Substitutions in a nanobody directed at a CARD domain-containing protein

The target is a CARD domain-containing protein from Theria: MADNILRAKRKQFINSVGEGTINGLLDELLEKKVLNQEEMERIKLVNDTVMDKARDLCDSVTRKGPQASQILLTYICNEDVYLAGVLQLS

The starting nanobody, numbered sequentially along its chain, is: EVQLLESGGGEVQPGGSLRLSCAASGFTFSDYAMHWYRQAPGKQREWVSTISRGGNTFYASSVKGRFTISRDNAKNTLYLQMSSLRAEDTAVYYCAKLNPALLFSENNKYWGQGTLVTVKP

Predicted complex (target, then binder):
């Protein structure tokens, strides 16, 4: 299940993701209705550091279950090929 | 259904150039990274190049500086411009895209039929 995989990769994601990919994920997850506008704005604007944004994003998507987590992981594989390699996704 | 159709292969002399195309259908092309792989006779299929959905490009060390991957999202088409071709580039070339349902499987991609590139000795 994709949420179990995201949970297992949590530390690597937080330590390796860049702000550009976080912003792209927020836009994708909003478009795919995984996040609503309030959730996206909280993650983007309330967290001070890239790592805190990554933590909030990862945990929020993981809590939403396997379909939401698969959308996040699929975006990474298609947009951030370097991060996908770090996470051993493709 | 996902369909990938490679074209542009053929015979070429060492040092020559070819441009491969891959016509894609059955999915939102602009949402996916696209890949080129190749398989020489008697060898395992090997990764050649990737272009991300945002247009960032990546190359195997054996082709870096000689091959250029590109995409045209309006035409749903992936390209591979090959130059300075060598005998070791002789292979069937495949385009590929991720199958997200199989994200962690070794068979996690859709493949085209391939197009043969032959570099004469």
């Amino acid at each position: 299940m994709a949420d179990n995989i995201l949970r297992a990769k949590r530390k690597q994601f937080i330590n390796s993701v860049g702000e550009g990919t976080i912003n792209g994920l927020l836009d994708e997850l909003l478009e795919k209705k995984v996040l609503n506008q309030e959730e996206m704005e909280r993650i983007k604007l309330v967290n001070d550091t890239v790592m805190d944004k990554a933590r909030d994003l990862c945990d929020s998507v993981t809590r939403k279950g396997p379909q939401a987590s698969q959308i996040l992981l699929t975006y990474i594989c298609n947009e951030d090929v370097y991060l996908a390699g770090v996470l051993q996704l493709s | 259904e996902v369909q990938l159709l490679e074209s542009g292969g053929g015979e070429v002399q060492p040092g020559g150039s070819l441009r491969l195309s891959c016509a894609a259908s059955g999915f939102t092309f602009s949402d996916y990274a696209m890949h080129w792989y190749r398989q020489a006779p008697g060898k395992q299929r090997e990764w050649v190049s990737t272009i991300s959905r945002g247009g960032n490009t990546f190359y195997a060390s054996s082709v870096k500086g000689r091959f250029t991957i590109s995409r045209d999202n309006a035409k749903n088409t992936l390209y591979l411009q090959m130059s300075s071709l060598r005998a070791e580039d002789t292979a069937v070339y495949y385009c590929a895209k991720l199958n997200p349902a199989l994200l962690f499987s070794e068979n996690n991609k859709y493949w085209g039929q391939g197009t043969l590139v032959t570099v004469k000795p």

All structures and changes in binding described here are computational predictions, not laboratory measurements.

Trial 1. With G54S, N56K and L103I in the nanobody, predicted binding is stronger, and this variant becomes the template for further substitutions. In CDR2, S54 keeps glycine's backbone hydrogen bond to target E79 and adds a bond from its hydroxyl. K56 forms a salt bridge to the same carboxylate, where N56 had no lasting contact, while binder R53 gives up its own bridge to it. In CDR3, I103 extends leucine's contact with target L73 to C77. Either loop could account for the gain.

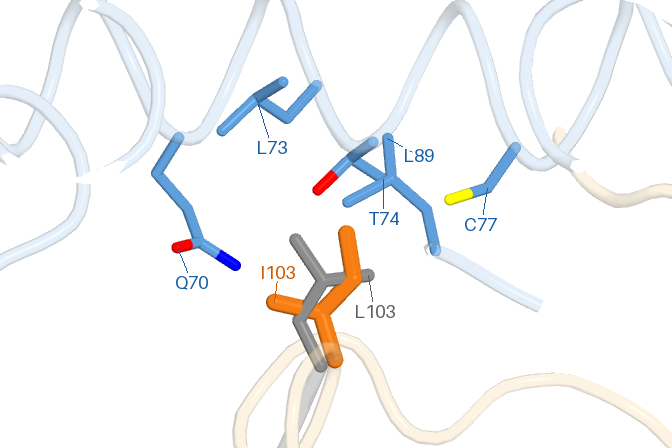
L103I beside target Q70, L73, T74, C77 and L89, with the old side chain gray, the new one orange and target residues blue. Dashes in these pictures mark polar contacts in a single prediction; the text goes by what most predictions agree on, which may be fewer bonds.

Trial 2. The pair I103L and F104G is predicted to be highly beneficial and is carried into the template. The restored leucine keeps target L73 but loses C77. F104 lay against target I5, L73 and L89, whereas glycine only grazes I5. Meanwhile, binder N108 gains a hydrogen bond to the backbone of target L89, and binder P100 trades its backbone hydrogen bond to target Q70 for close packing. Removing the ring may let CDR3 settle more favorably, outweighing the lost hydrophobic contact.

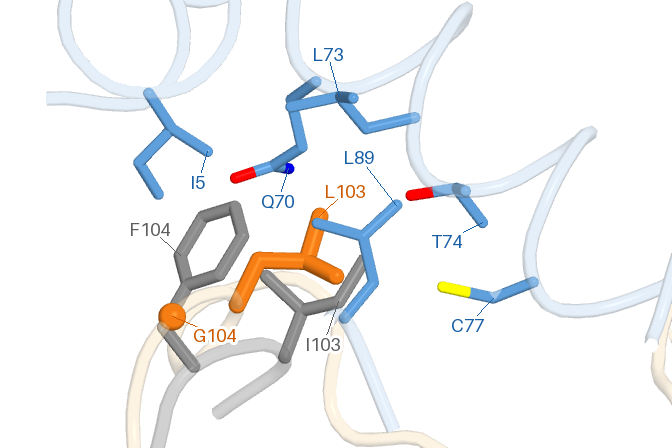
I103L and F104G with target I5, Q70, L73, T74, C77 and L89.

Trial 3. Predicted binding is much weaker with S52D and K56S. Binder residue 52 shifts its contact from target E79 to V81, and S56 cannot maintain the lysine's salt bridge. Binder S54 loses its hydrogen bonds to E79, while R53 regains a bridge there but leaves target Y75. Removing a positive charge and adding a negative one plausibly makes CDR2 a poor match for this acidic site.

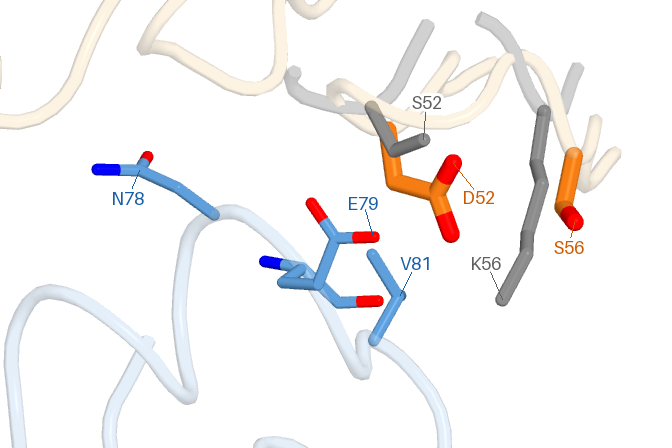
S52D and K56S near target N78, E79 and V81.

Trial 4. R53Y with N108S is predicted to be strongly deleterious. Tyrosine preserves arginine's contacts with target Y75, N78 and E79, including the main-chain hydrogen bond to N78, but cannot replace its salt bridge to target E28. The shorter S108 loses the bond to target L89 and merely brushes S90. Binder S52 gains a hydrogen bond to E79 as S54 loses its backbone one. Preserved packing apparently does not compensate for the missing polar links.

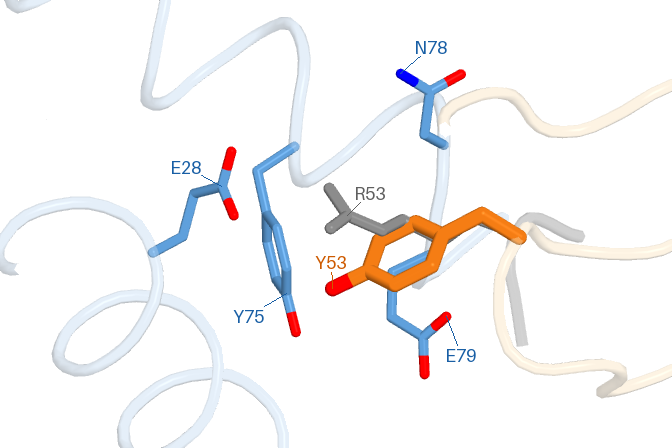
R53Y among target E28, Y75, N78 and E79.

Trial 5. Combining S52Y and P100V makes predicted binding far weaker. In the template, S52 rests against target E79, and P100 against target Q70 and T74. The variant cannot be placed reliably on the target, so its contacts are unknown. Crowding by a tyrosine in serine's small space is one possible cause, and loss of proline's backbone restraint is another.

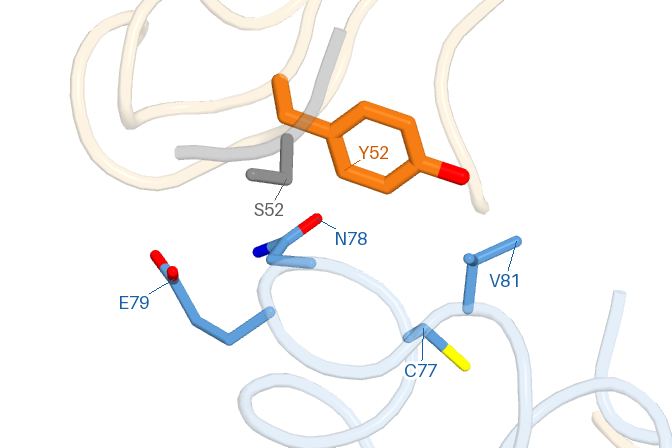
S52Y with target C77, N78, E79 and V81.

Trial 6. Y32F, S52Y and L98G together bring a large loss in predicted binding. They remove the hydroxyl from a CDR1 ring that meets target N78, enlarge the side chain beside target E79, and delete one that covers target T74 and C77. No dependable arrangement of the complex emerges. S52Y is shared with trial 5, but the cavity and flexibility introduced by L98G could also matter.

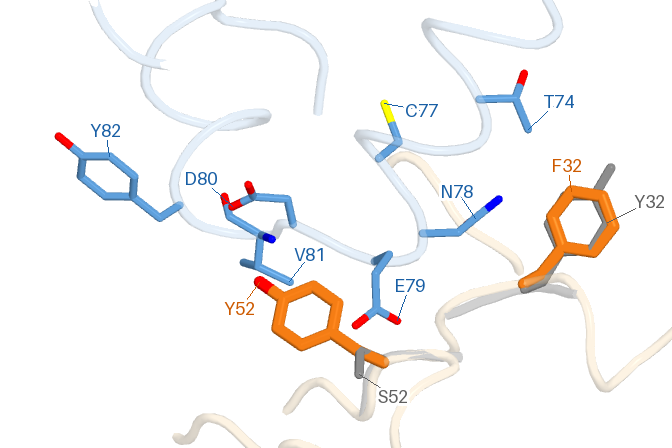
S52Y and Y32F, laid onto the template's pose, with target T74, C77, N78, E79, D80, V81 and Y82.

Trial 7. The substitutions F58N and G104V are predicted to be markedly deleterious. F58 offers a broad nonpolar face to target V81, which the smaller, polar asparagine scarcely reaches. V104 makes fuller contact with target I5 than glycine does, and binder P100 reverts from packing against target Q70 to a backbone hydrogen bond. The cost may come from uncovering V81, from disturbing CDR3, or from both.

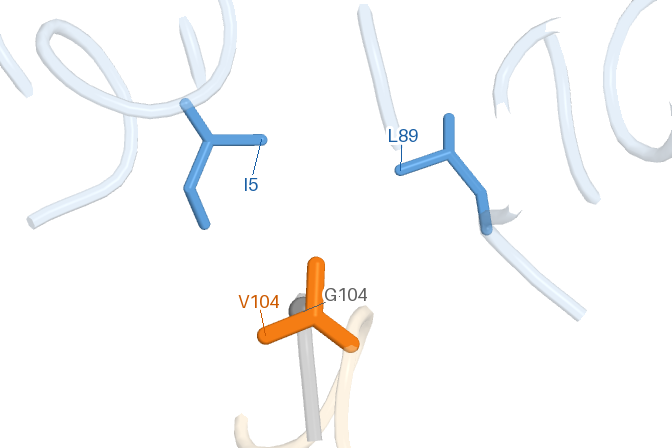
G104V beside target I5 and L89.

Trial 8. With P100L, L103D and K109N, predicted binding is much weaker. The nanobody shifts on the target, and L100 lies against target L73, T74 and C77. D103 loses leucine's contact with L73, and N109 loses lysine's faint contact with target S90. Binder L98 also leaves C77, and the bond from binder N108 to target L89 disappears. A carboxylate is costly to bury on a nonpolar surface, which may help drive the rearrangement.

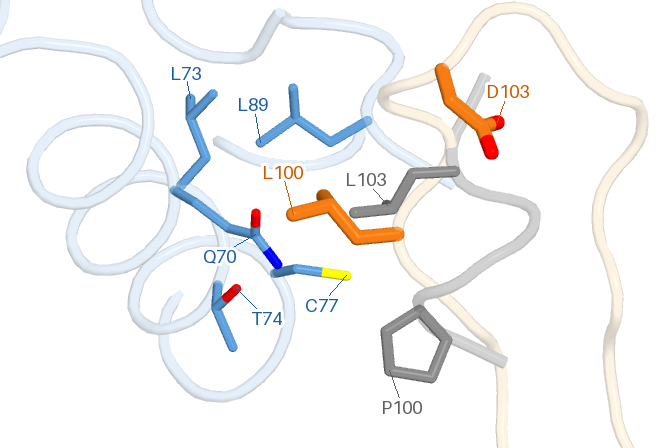
P100L and L103D, with the old binder laid onto the new pose, beside target Q70, L73, T74, C77 and L89.

Trial 9. A variant carrying Y32F, S52Y and L102A is predicted to bind far more weakly. Binder L102 has no persistent target contact in the template, whereas Y32 and S52 adjoin target N78 and E79, respectively. The new complex is too uncertain to interpret. Trials 5 and 6 share both this behavior and S52Y, suggesting that the ring does not fit, although it is not tested alone.

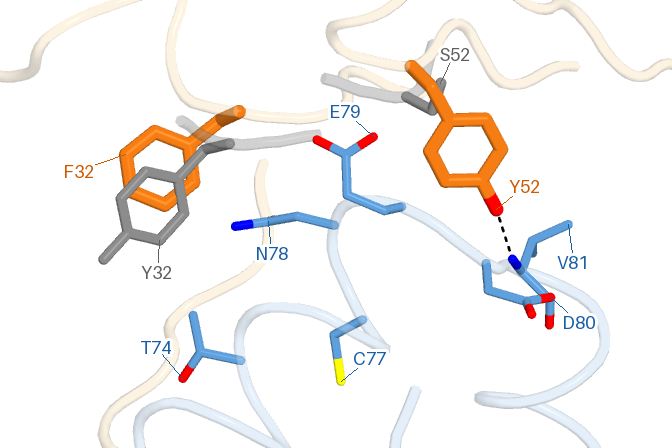
S52Y and Y32F near target T74, C77, N78, E79, D80 and V81.

Trial 10. S52T with L103I is predicted to be beneficial, and the variant replaces the template from trial 2. Threonine retains serine's hydroxyl and its contact with target E79, adding only a methyl group. Where leucine leaned on target L73, isoleucine spans L73, T74, C77 and L89. Binder Y32 also gains contact with T74. Branching closer to the backbone seems to suit this largely nonpolar patch, though the contribution of I103 cannot be separated from that of T52.

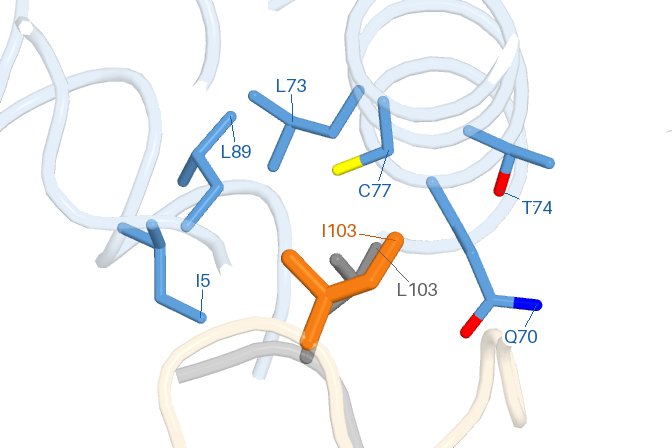
L103I among target I5, Q70, L73, T74, C77 and L89.

Trial 11. Predicted binding falls sharply with I103L and G104F. The contacts of residue 103 shrink to target L73, while the phenylalanine settles against target I5 and L89. Binder N108 loses its hydrogen bond to L89, and the backbone of binder P100 again bonds to target Q70. These changes reverse those of trial 2, supporting the inference that bulk at 104 holds CDR3 in a less favorable arrangement.

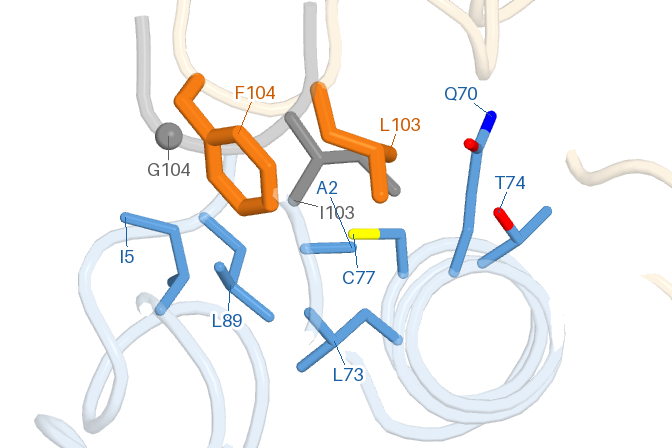
I103L and G104F with target A2, I5, Q70, L73, T74, C77 and L89.

Trial 12. Together, S54G, K56A and P100V are predicted to be strongly deleterious. Target E79 loses both the serine's side-chain hydrogen bond and the lysine's salt bridge. V100 keeps proline's contacts with target Q70 and T74 and adds a backbone bond to Q70. Elsewhere, binder D31 loses a salt bridge to target K32, and binder Y32 and I103 part from target T74 and C77, respectively. Reduced polar support for E79 is a likely contributor, but the disturbance reaches all three loops.

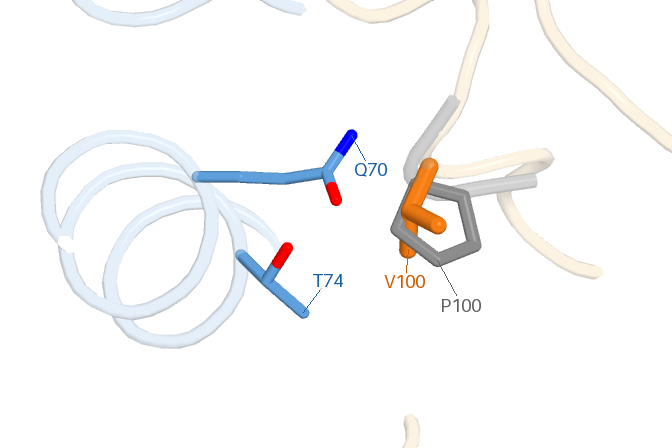
P100V beside target Q70 and T74.

Trial 13. P100V, I103L and S105E give weaker predicted binding. Valine again preserves contact with target Q70 and T74, and neither serine nor glutamate at 105 engages the target steadily. The clearest difference is at 103, where leucine only skims the patch that isoleucine covers closely. Looser packing may explain the decline, although effects on loop shape or charge cannot be excluded.

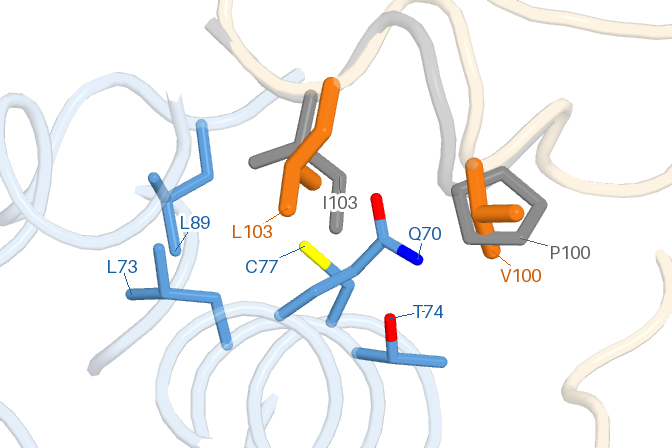
I103L and P100V near target Q70, L73, T74, C77 and L89.

Trial 14. Introducing S54N, P100Y and A101S greatly weakens predicted binding. N54 loses serine's hydrogen bonds to target E79, and S101 loses alanine's marginal contact with target Q70. Y100 hydrogen-bonds to target Q70 and N78 and lies against T74 and N78, both of which binder Y32 relinquishes. The new tyrosine thus appears to compete with the existing one. Gains elsewhere, including a salt bridge from binder R53 to E79 and a main-chain bond from binder G104 to target L89, do not compensate.

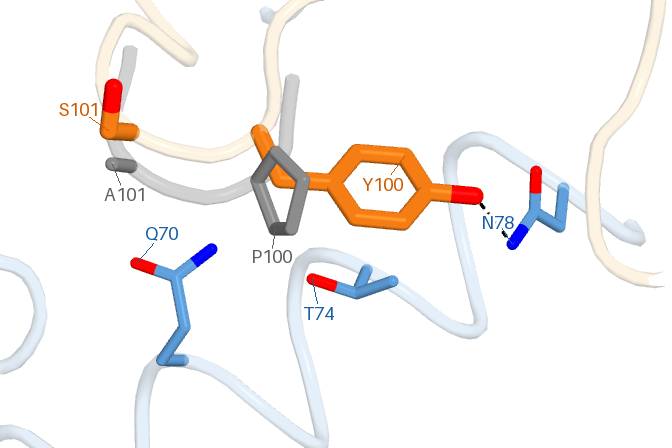
P100Y and A101S with target Q70, T74 and N78.

Trial 15. The combination of Y32F and G104F is predicted to be highly deleterious. F32 keeps target N78 but loses T74, as does binder I103. F104 meets target I5 and L89, and binder P100 once more exchanges packing against target Q70 for a backbone hydrogen bond. This exchange accompanies both valine and phenylalanine at 104, again suggesting a displaced loop, though the missing tyrosine hydroxyl may add to the cost.

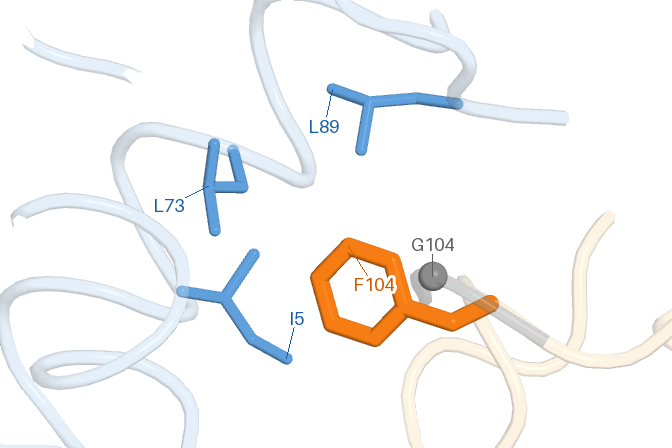
G104F beside target I5, L73 and L89.

Trial 16. With T50Y and L98Y, predicted binding is far weaker, and the template is unchanged. Binder T50 lies just within reach of target V81, and L98 sits against target C77. Large aromatic rings may overfill these spaces, but the variant's placement is too uncertain for contacts to explain the result.

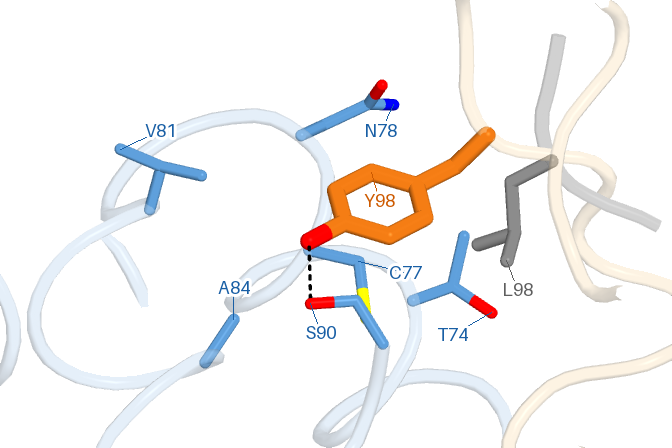
L98Y among target T74, C77, N78, V81, A84 and S90.

The best design is that of trial 10, which carries S52T, G54S, N56K, L103I and F104G and is predicted to bind much more strongly than the starting nanobody, with a confidently modelled interface. Its sequence is: EVQLLESGGGEVQPGGSLRLSCAASGFTFSDYAMHWYRQAPGKQREWVSTITRSGKTFYASSVKGRFTISRDNAKNTLYLQMSSLRAEDTAVYYCAKLNPALIGSENNKYWGQGTLVTVKP

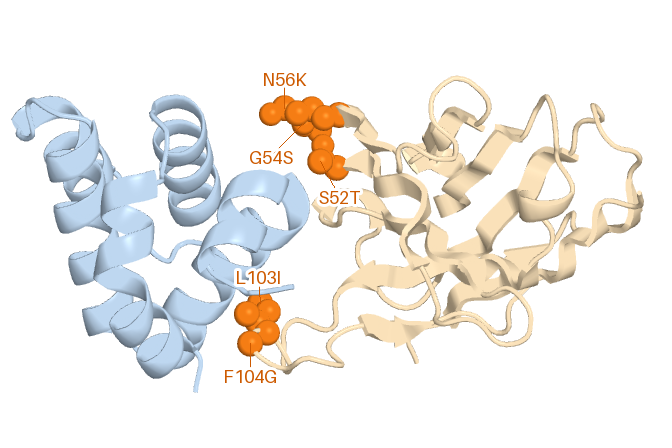
The whole final complex, with the target pale blue, the binder pale orange and side chains that differ from the start as orange spheres.

The predictions favor a binder that meets the target's acidic residues with positive charges and hydrogen-bond donors. In CDR2, R53 pairs with target E28, while T52, S54 and K56 surround target E79 with small hydroxyl-bearing side chains and an amine. The backbones of binder A33 and R53 bond to target N78. In CDR1, Y32 covers target T74 and N78, and the acidic D31 pairs with target K32.

The nonpolar surface is best matched by hydrophobic side chains of suitable shape: binder F58 on target V81, L98 on target C77, and I103 across target L73, T74, C77 and L89. The favored CDR3 also has a compact proline at 100, glycine at 104, and an asparagine at 108 that reaches the backbone of target L89.

The predictions disfavor variants with tyrosine at binder positions 50, 52, 53, 98 or 100, aspartate at 52 or 103, valine or phenylalanine at 104, or loss of the lysine at 56. Because every trial combines substitutions, these preferences are inferences, best supported where they recur, as at 52, 56 and 104. Position 104 offers the broadest lesson: a side chain that touches more of the target need not give stronger predicted binding.